Interviewer: The binder covers an exposed strand edge, the loop leading into it and a neighbouring helical face on a DUF6036 domain-containing protein from Micromonospora.

The target sequence, possibly one domain of that protein, is: MLPDGWRDRLVLVESDNTQPGRGYALDPHDCVVSKLVAGREKDTKFADALLRAGLVKPGVVAERIELLVDLHPLVMKRLRDWIAAYQPGPDVS

The starting minibinder, 63 residues long, is: QRERERERRELEELLRSQAYDVNFVIFVFEDDDVSPEDRERYKRAIVEEYIRRLLDRYDEAAQ

Co-folded model of the target and the binder:
């Protein structure tokens, strides 16, 4: 399951090291969201690593979660709760 | 500094260990002339290149 619009965010990958091969990579934020949907321990470890490394932004991940369609409300709640831990809390003052 | 280097090693190991379980590369060039063996070879090279780009971004941010 990928966030709506994921095709428009693909990254072309080609260089001297890949020639003649070339391909499209998933935007890291969409990749993280797909991992969170899968929800296995290794998937959440992957997502955590990218977030802590600064390779994806929590706010953008949260936005991409809202672009998921046809998911059960409990799944959506799980995803929203998970990413909320990486954002500044509303009661941080 | 040692903490930052350890984090980088862990990140690289995680990216490499999950590259084929997580499809970083959605498409390899759609030319029908590409053999299955060549497609797999290109996919490996493309995955390694994308991992290199992500690690470069990490290194740039860490200064």
């Amino acid at each position: 399951m990928l966030p709506d619009g994921w095709r428009d965010r693909l990254v072309l990958v080609e260089s001297d090291n890949t020639q003649p091969g070339r391909g499209y990579a998933l935007d890291p934020h969409d990749c993280v969201v797909s991992k969170l949907v899968a929800g296995r321990e290794k998937d959440t470890k992957f997502a955590d690593a990218l977030l802590r490394a600064g390779l994806v932004k929590p706010g953008v991940v949260a936005e991409r979660i809202e672009l998921l369609v046809d998911l059960h409300p409990l799944v959506m709640k799980r995803l929203r709760d998970w990413i909320a831990a990486y954002q500044p809390g509303p009661d941080v003052s | 500094q040692r903490e930052r280097e350890r984090e980088r090693r862990e990140l690289e190991e995680l990216l490499r260990s999950q590259a084929y379980d997580v499809n970083f590369v959605i498409f390899v060039f759609e030319d029908d002339d590409v053999s299955p063996e060549d497609r797999e070879r290109y996919k490996r090279a493309i995955v390694e290149e994308y991992i290199r780009r992500l690690l470069d971004r990490y290194d740039e941010a860490a200064q």

How do they fit together?

Designer: The binder's first helix lies against target F46 and A53, its short strand pairs with the target's around Y24, and its second helix crosses target V13 and T18. Structures and outcomes alike are computed, with each effect judged by a prediction model's score and nothing measured in a lab. Every candidate is made from the best design so far, the baseline, and compared with it.

Interviewer: What does L14V do in the first helix?

Designer: Predicted affinity is about the same, so the baseline stays. Leucine only grazes the target, while valine rests against target F46 and A49. Elsewhere, a salt bridge to target R22 appears, but backbone hydrogen bonds along the strand are lost.

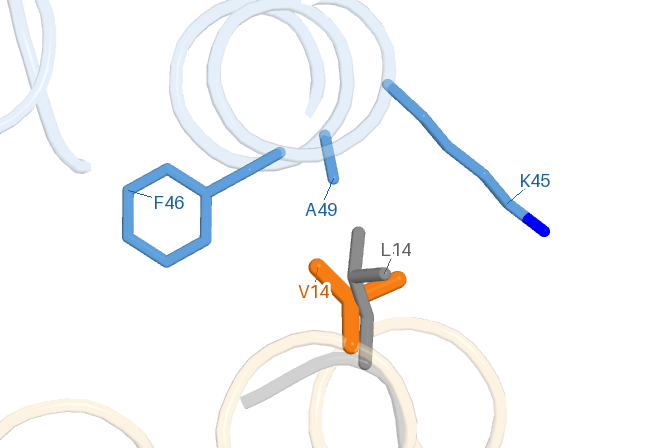
L14V is shown with the old side chain in gray, the new one in orange, and target K45, F46 and A49 in blue. The close-ups each come from a single predicted structure, whose polar contacts are dashed; the text counts only contacts that most of the models share.

Interviewer: And R52A/R53F/Y58K in the second helix?

Designer: That candidate is far inferior by the score. Binder R53 originally hydrogen-bonds to the backbone of target L12 and E14, Y58 touches target A53, and R52 hardly reaches the target. The altered binder cannot be placed reliably, so there are no new contacts to explain the drop.

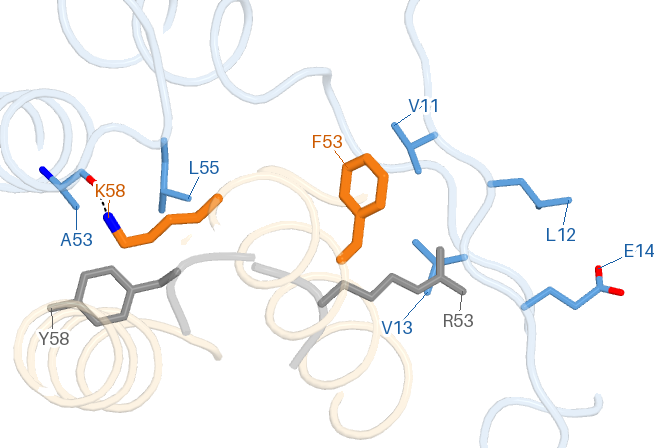
R53F and Y58K are shown with target L12, V13, E14 and A53.

Interviewer: How does L11S/E49Y/Y58M fare?

Designer: Predicted affinity is much lower, again without a dependable binding arrangement. In the baseline, binder L11 covers target A49, A53 and L55, and E49 hydrogen-bonds to target S15. Serine may be too small and polar for that hydrophobic patch, but the replacements cannot be judged separately.

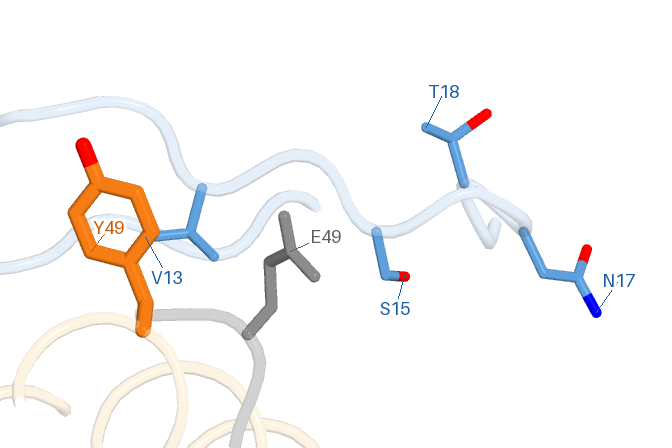
E49Y appears beside target V13, S15, N17 and T18.

Interviewer: What about E7I/V28E/Y50F?

Designer: It is predicted to impair binding. Phenylalanine lacks the hydroxyl through which binder Y50 bonds to the backbone of target L26, and it also loses target V11 and V13. That may outweigh the contacts binder E28 gains with target R22 and Y24. The new I7 makes no consistent contact.

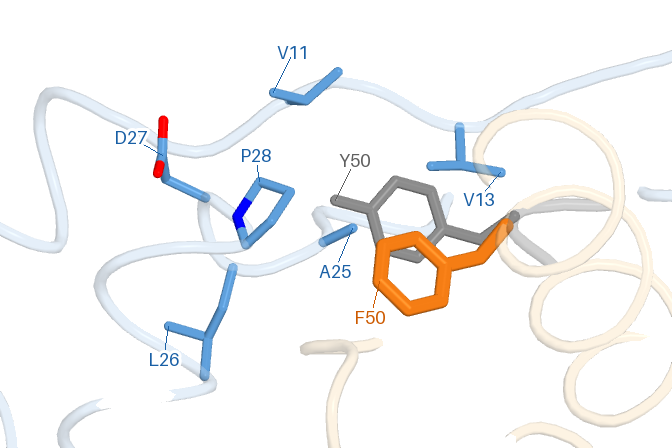
Y50F is drawn with target V11, V13, A25 and L26.

Interviewer: What happens with L14G/L15H/F24I?

Designer: Predicted affinity is lower. Binder H15 and I24 keep their predecessors' contacts and add target L50 and K35, respectively, while G14 only skims target F46. Glycine may destabilize the first helix, and binder F27 loses its pairing with target Y24, but no single cause is isolated.

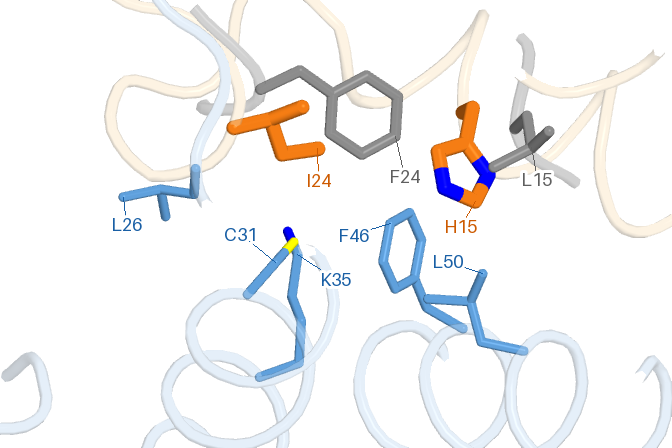
F24I and L15H are shown among target L26, C31, K35, F46 and L50.

Interviewer: And F24W/I46L/Y58F?

Designer: This one is inferior by the score. In the binder's loop, position 24 loses its backbone hydrogen bond to target L26. Leucine at 46, branched differently from isoleucine, keeps target V13 and T18 but loses R22. Binder F58 still meets target A53.

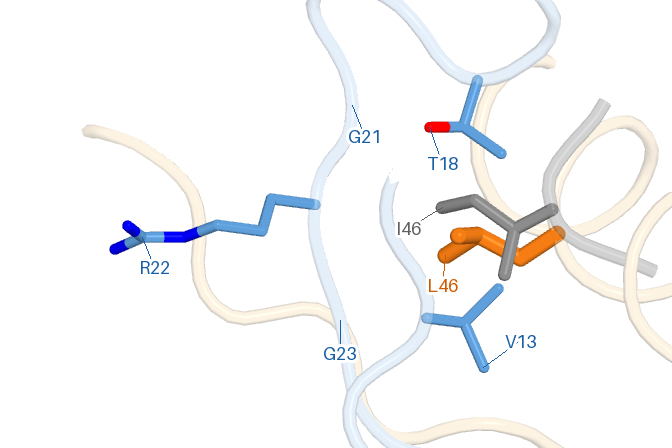
I46L appears with target V13, T18 and R22.

Interviewer: What does V28K do in the strand?

Designer: It is predicted to impair binding. Valine is only loosely engaged, whereas lysine pairs its backbone with target R22 and leans on target Y24. However, binder F27 loses its hold on that tyrosine. A positive charge near target R22 may also be unfavorable.

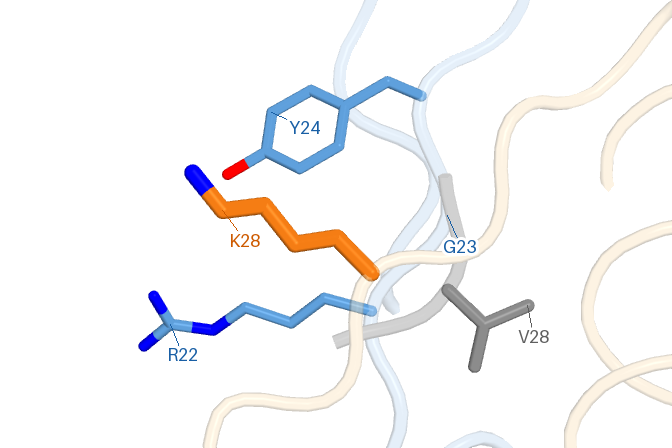
V28K is drawn beside target R22, G23 and Y24.

Interviewer: How about F24W alone?

Designer: It is roughly level by the score and is not kept. Tryptophan preserves the contacts with target C31 and F46 but gives up the backbone bond to target L26. This suggests that the earlier drop involves I46L, Y58F or the combination.

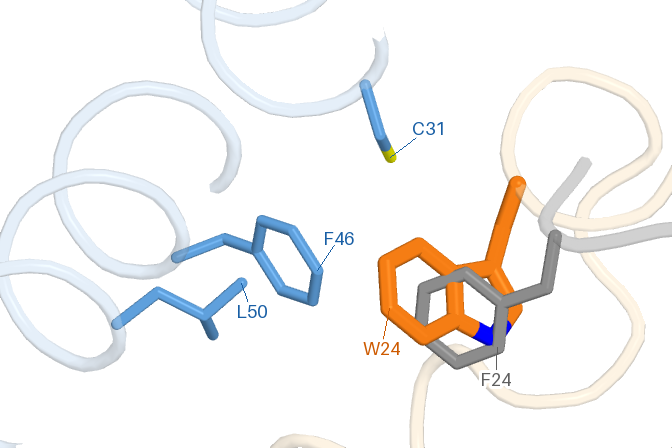
F24W is shown with target C31, F46 and L50.

Interviewer: What comes of L14A?

Designer: Predicted affinity is higher, and this becomes the baseline. Alanine sits against target F46, which leucine only brushes. Binder L11 gains target L50 and binder Q18 gains a hydrogen bond to target D43, although some contacts disappear, including that of binder L15 with target F46. A small, helix-favoring side chain plausibly lets the helix settle better.

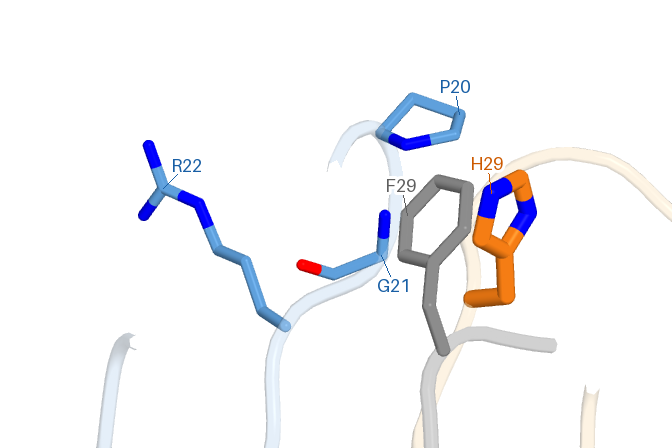
F29H is drawn with target P20, G21 and R22.

Interviewer: That result follows another candidate, F29H/A45F/R53K, which is compared with the starting design. How does that one fare?

Designer: It is inferior by the score and is not kept. Position 29 trades its backbone bond and side-chain contact with target R22 for contacts with target P20 and G21. Binder F45 adds target N17, while K53 loses arginine's hydrogen bonds to the target backbone. Their separate effects are unknown. At this stage, then, the only replacement carried forward is L14A.

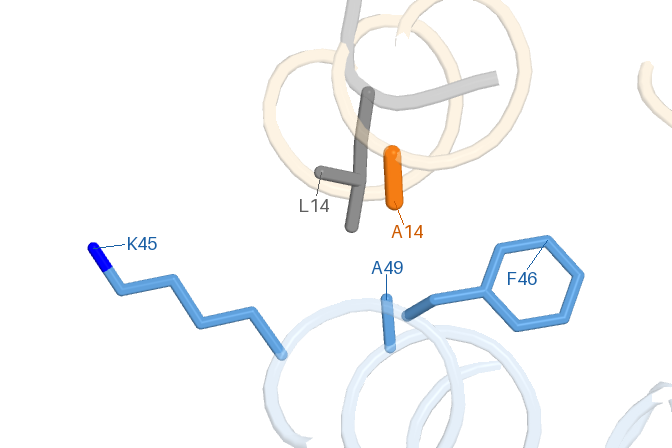
L14A appears beside target K45, F46 and A49.

Interviewer: On that baseline, what does A45S/I46E/Y50F do?

Designer: It is predicted to impair binding severely. Binder I46 nestles among target V13, T18, G21, R22 and G23. Glutamate keeps only part of that packing, and burying its charge probably costs more than its new hydrogen bond to target G23 repays. Binder F50 also loses target V13, while S45 gains a bond to the backbone of target N17.

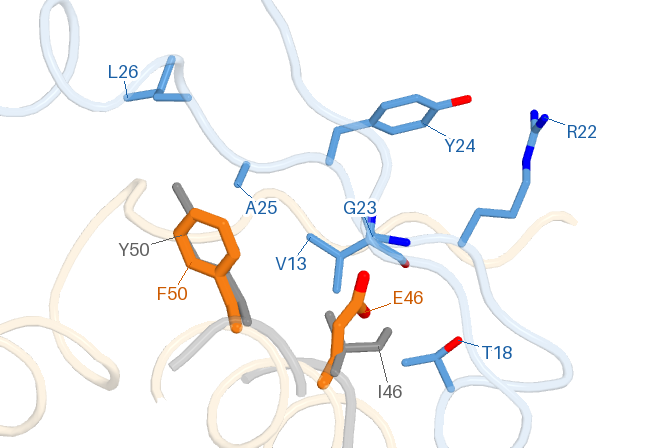
I46E and Y50F are shown with target V13, T18, G23 and A25.

Interviewer: And E30P/Y42S/R53K?

Designer: The candidate is superior by the score, so all three replacements join the baseline. Where binder Y42 lies against target Q19 and P20, serine hydrogen-bonds to the backbone of target T18 and G21. Position 30 exchanges a salt bridge with target R22 for contact with target P20, and K53 loses a bond to target E14. A closer fit around the target's loop may explain the net gain.

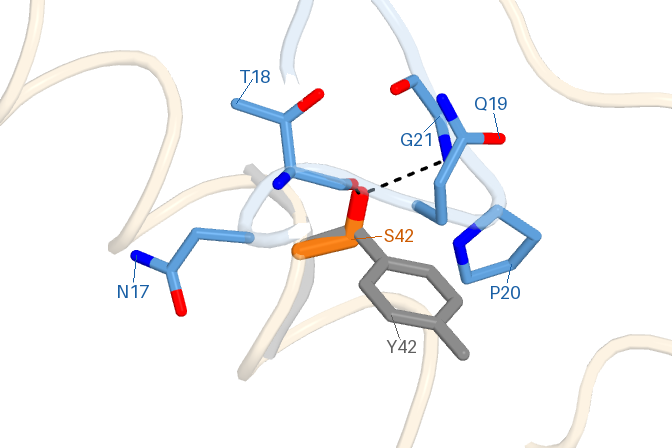
Y42S is drawn with target T18, Q19, P20 and G21.

Interviewer: What about V28E/Y50R/Y58F?

Designer: Predicted affinity is essentially unchanged, and the baseline stands. Binder E28 adds a salt bridge to target R22 and a hydrogen bond to target Y24, with no net benefit in this combination. Binder R50 reproduces tyrosine's contacts with target V13, A25 and L26, and F58 retains target A53.

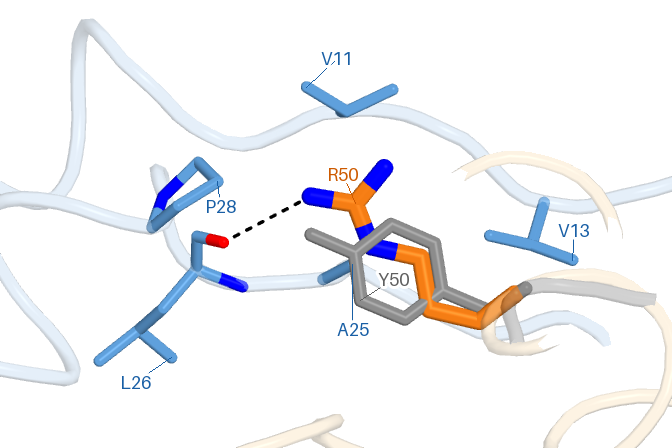
Y50R appears among target V13, A25 and L26.

Interviewer: How does F24W behave on this baseline?

Designer: Here predicted affinity is lower. Tryptophan keeps the backbone bond to target L26 and touches target L26 and C31, but loses phenylalanine's contact with target F46. That contact survives in the earlier, neutral case, so its loss may be what matters.

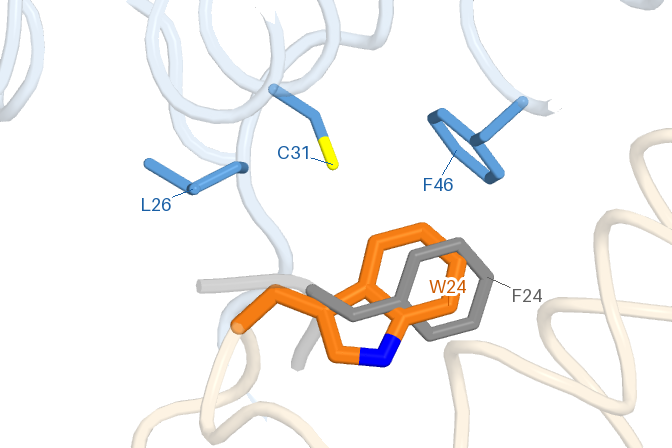
F24W is shown beside target L26, C31 and F46.

Interviewer: What is the effect of L15E?

Designer: It is predicted to impair binding greatly. In this baseline, binder L15 again lies against target F46, whereas glutamate scarcely reaches the ring. This single replacement probably both removes hydrophobic packing and puts a charge in a nonpolar environment.

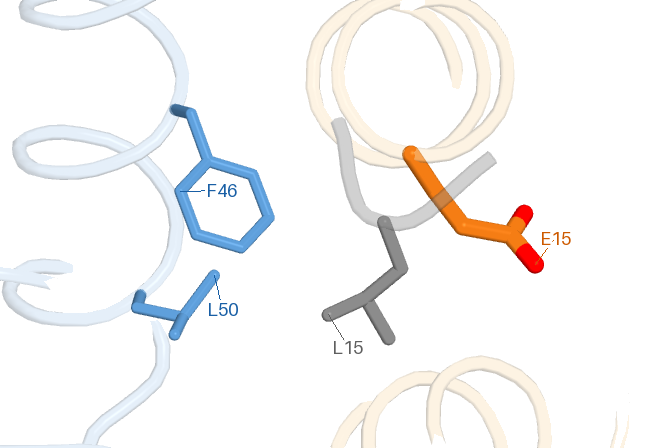
L15E is drawn with target F46 and L50.

Interviewer: And E7I/N23D/Y50R?

Designer: It is predicted to improve binding and becomes the baseline. Binder N23 simply touches target S34, while aspartate adds a hydrogen bond there and a salt bridge to target K35. Binder I7 now rests on target A53, and R50 preserves tyrosine's contacts. Charge pairing and extra hydrophobic coverage are both plausible contributors, though neither is isolated.

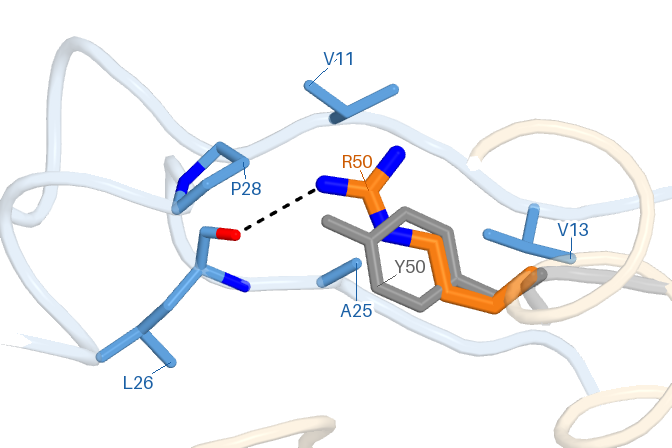
Y50R is shown with target V11, V13, A25, L26 and P28.

Interviewer: What does V28E do by itself?

Designer: It is about equal by the score, so valine stays. Glutamate retains valine's contacts and again adds a salt bridge to target R22 and a hydrogen bond to target Y24. These may only just repay the cost of taking the polar groups out of water.

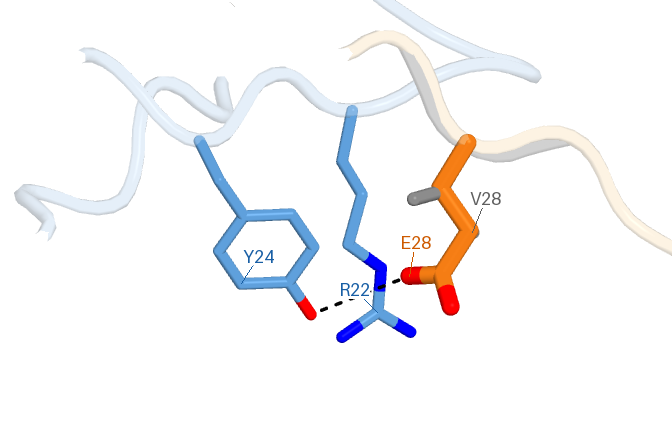
V28E appears beside target R22 and Y24.

Interviewer: And in the combination Y20P/V28E/Y58F?

Designer: Predicted affinity is lower. Binder E28 makes the same additions, F58 keeps target A53, and position 20 has no lasting contact before or after. Nearby, however, binder D21 loses its salt bridge to target K35, and binder D23 lets go of target S34. Proline may distort this loop, a suspicion supported by the other two replacements appearing in a neutral candidate.

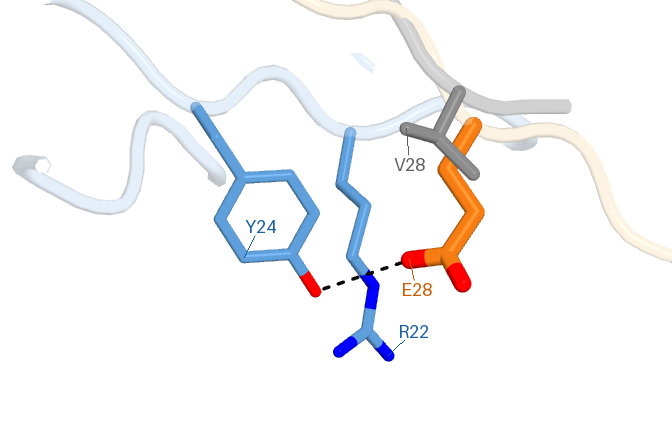
V28E is drawn with target R22 and Y24.

Interviewer: How does F24Y/V25F/R57H turn out?

Designer: It is inferior by the score. Binder Y24 gains target L26 and K35 as packing partners but leaves target F46, echoing the unfavorable tryptophan result. The bulkier F25 loses target G23, while H57 gains firmer contact with target L55. Losing target F46 may matter again, but the effects are entangled.

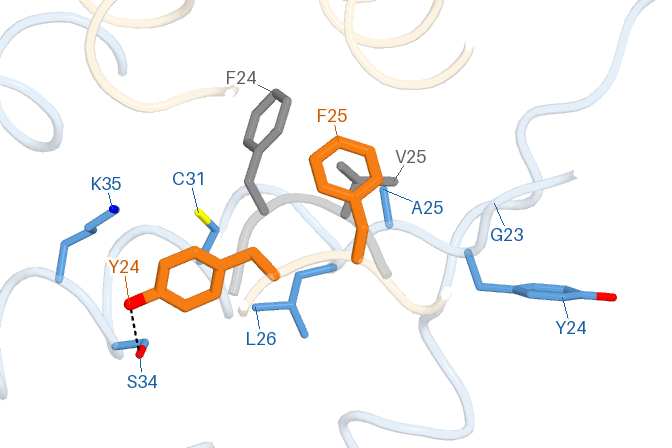
F24Y and V25F are shown with target G23, A25, L26, C31 and K35.

Interviewer: Which design is best overall?

Designer: The one carrying E7I/L14A/N23D/E30P/Y42S/Y50R/R53K. Its predicted affinity is far higher than the starting design's, and its interface is modelled with confidence.

Its sequence is: QRERERIRRELEEALRSQAYDVDFVIFVFPDDDVSPEDRERSKRAIVEERIRKLLDRYDEAAQ

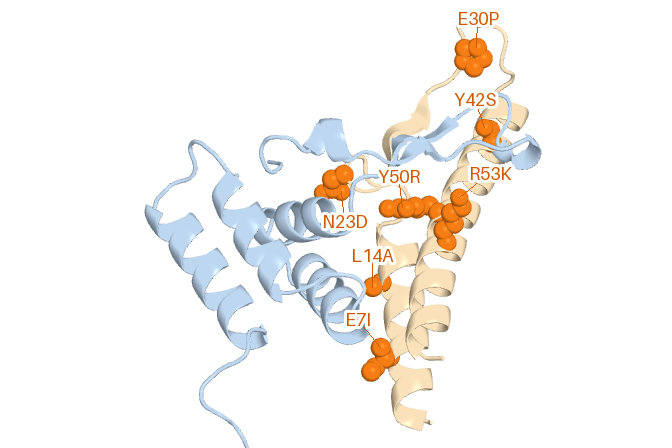
The final complex shows the target in pale blue and the binder in pale orange, with side chains that differ from the start as orange spheres.

Interviewer: What does this target want from a binder?

Designer: The predictions favor a hydrophobic face on the first helix, with I7, L11, a small A14 and L15 covering target F46, L50, A53 and L55. Beside it, binder Q18, D21 and D23 supply polar and acidic partners for target K35, and F24 reaches target F46. Binder positions 24, 26 and 28 pair their backbones with the target's strand edge.

Around the target's loop, the favored design has P30 and a small, hydrogen-bonding S42, although these arrive together. Along the second helix, it keeps hydrophobic I46 against target V13 and T18, and E49 bonded to target S15. Position 50 suits tyrosine or arginine, which can both cover target V13 and donate a hydrogen bond to the backbone of target L26.

The predictions argue most directly against glutamate at 15, lysine at 28 and a larger ring at 24 that abandons target F46. With less certainty, since these occur only in combinations, they discourage serine at 11, glycine at 14, proline at 20, glutamate at 46 and phenylalanine at 50.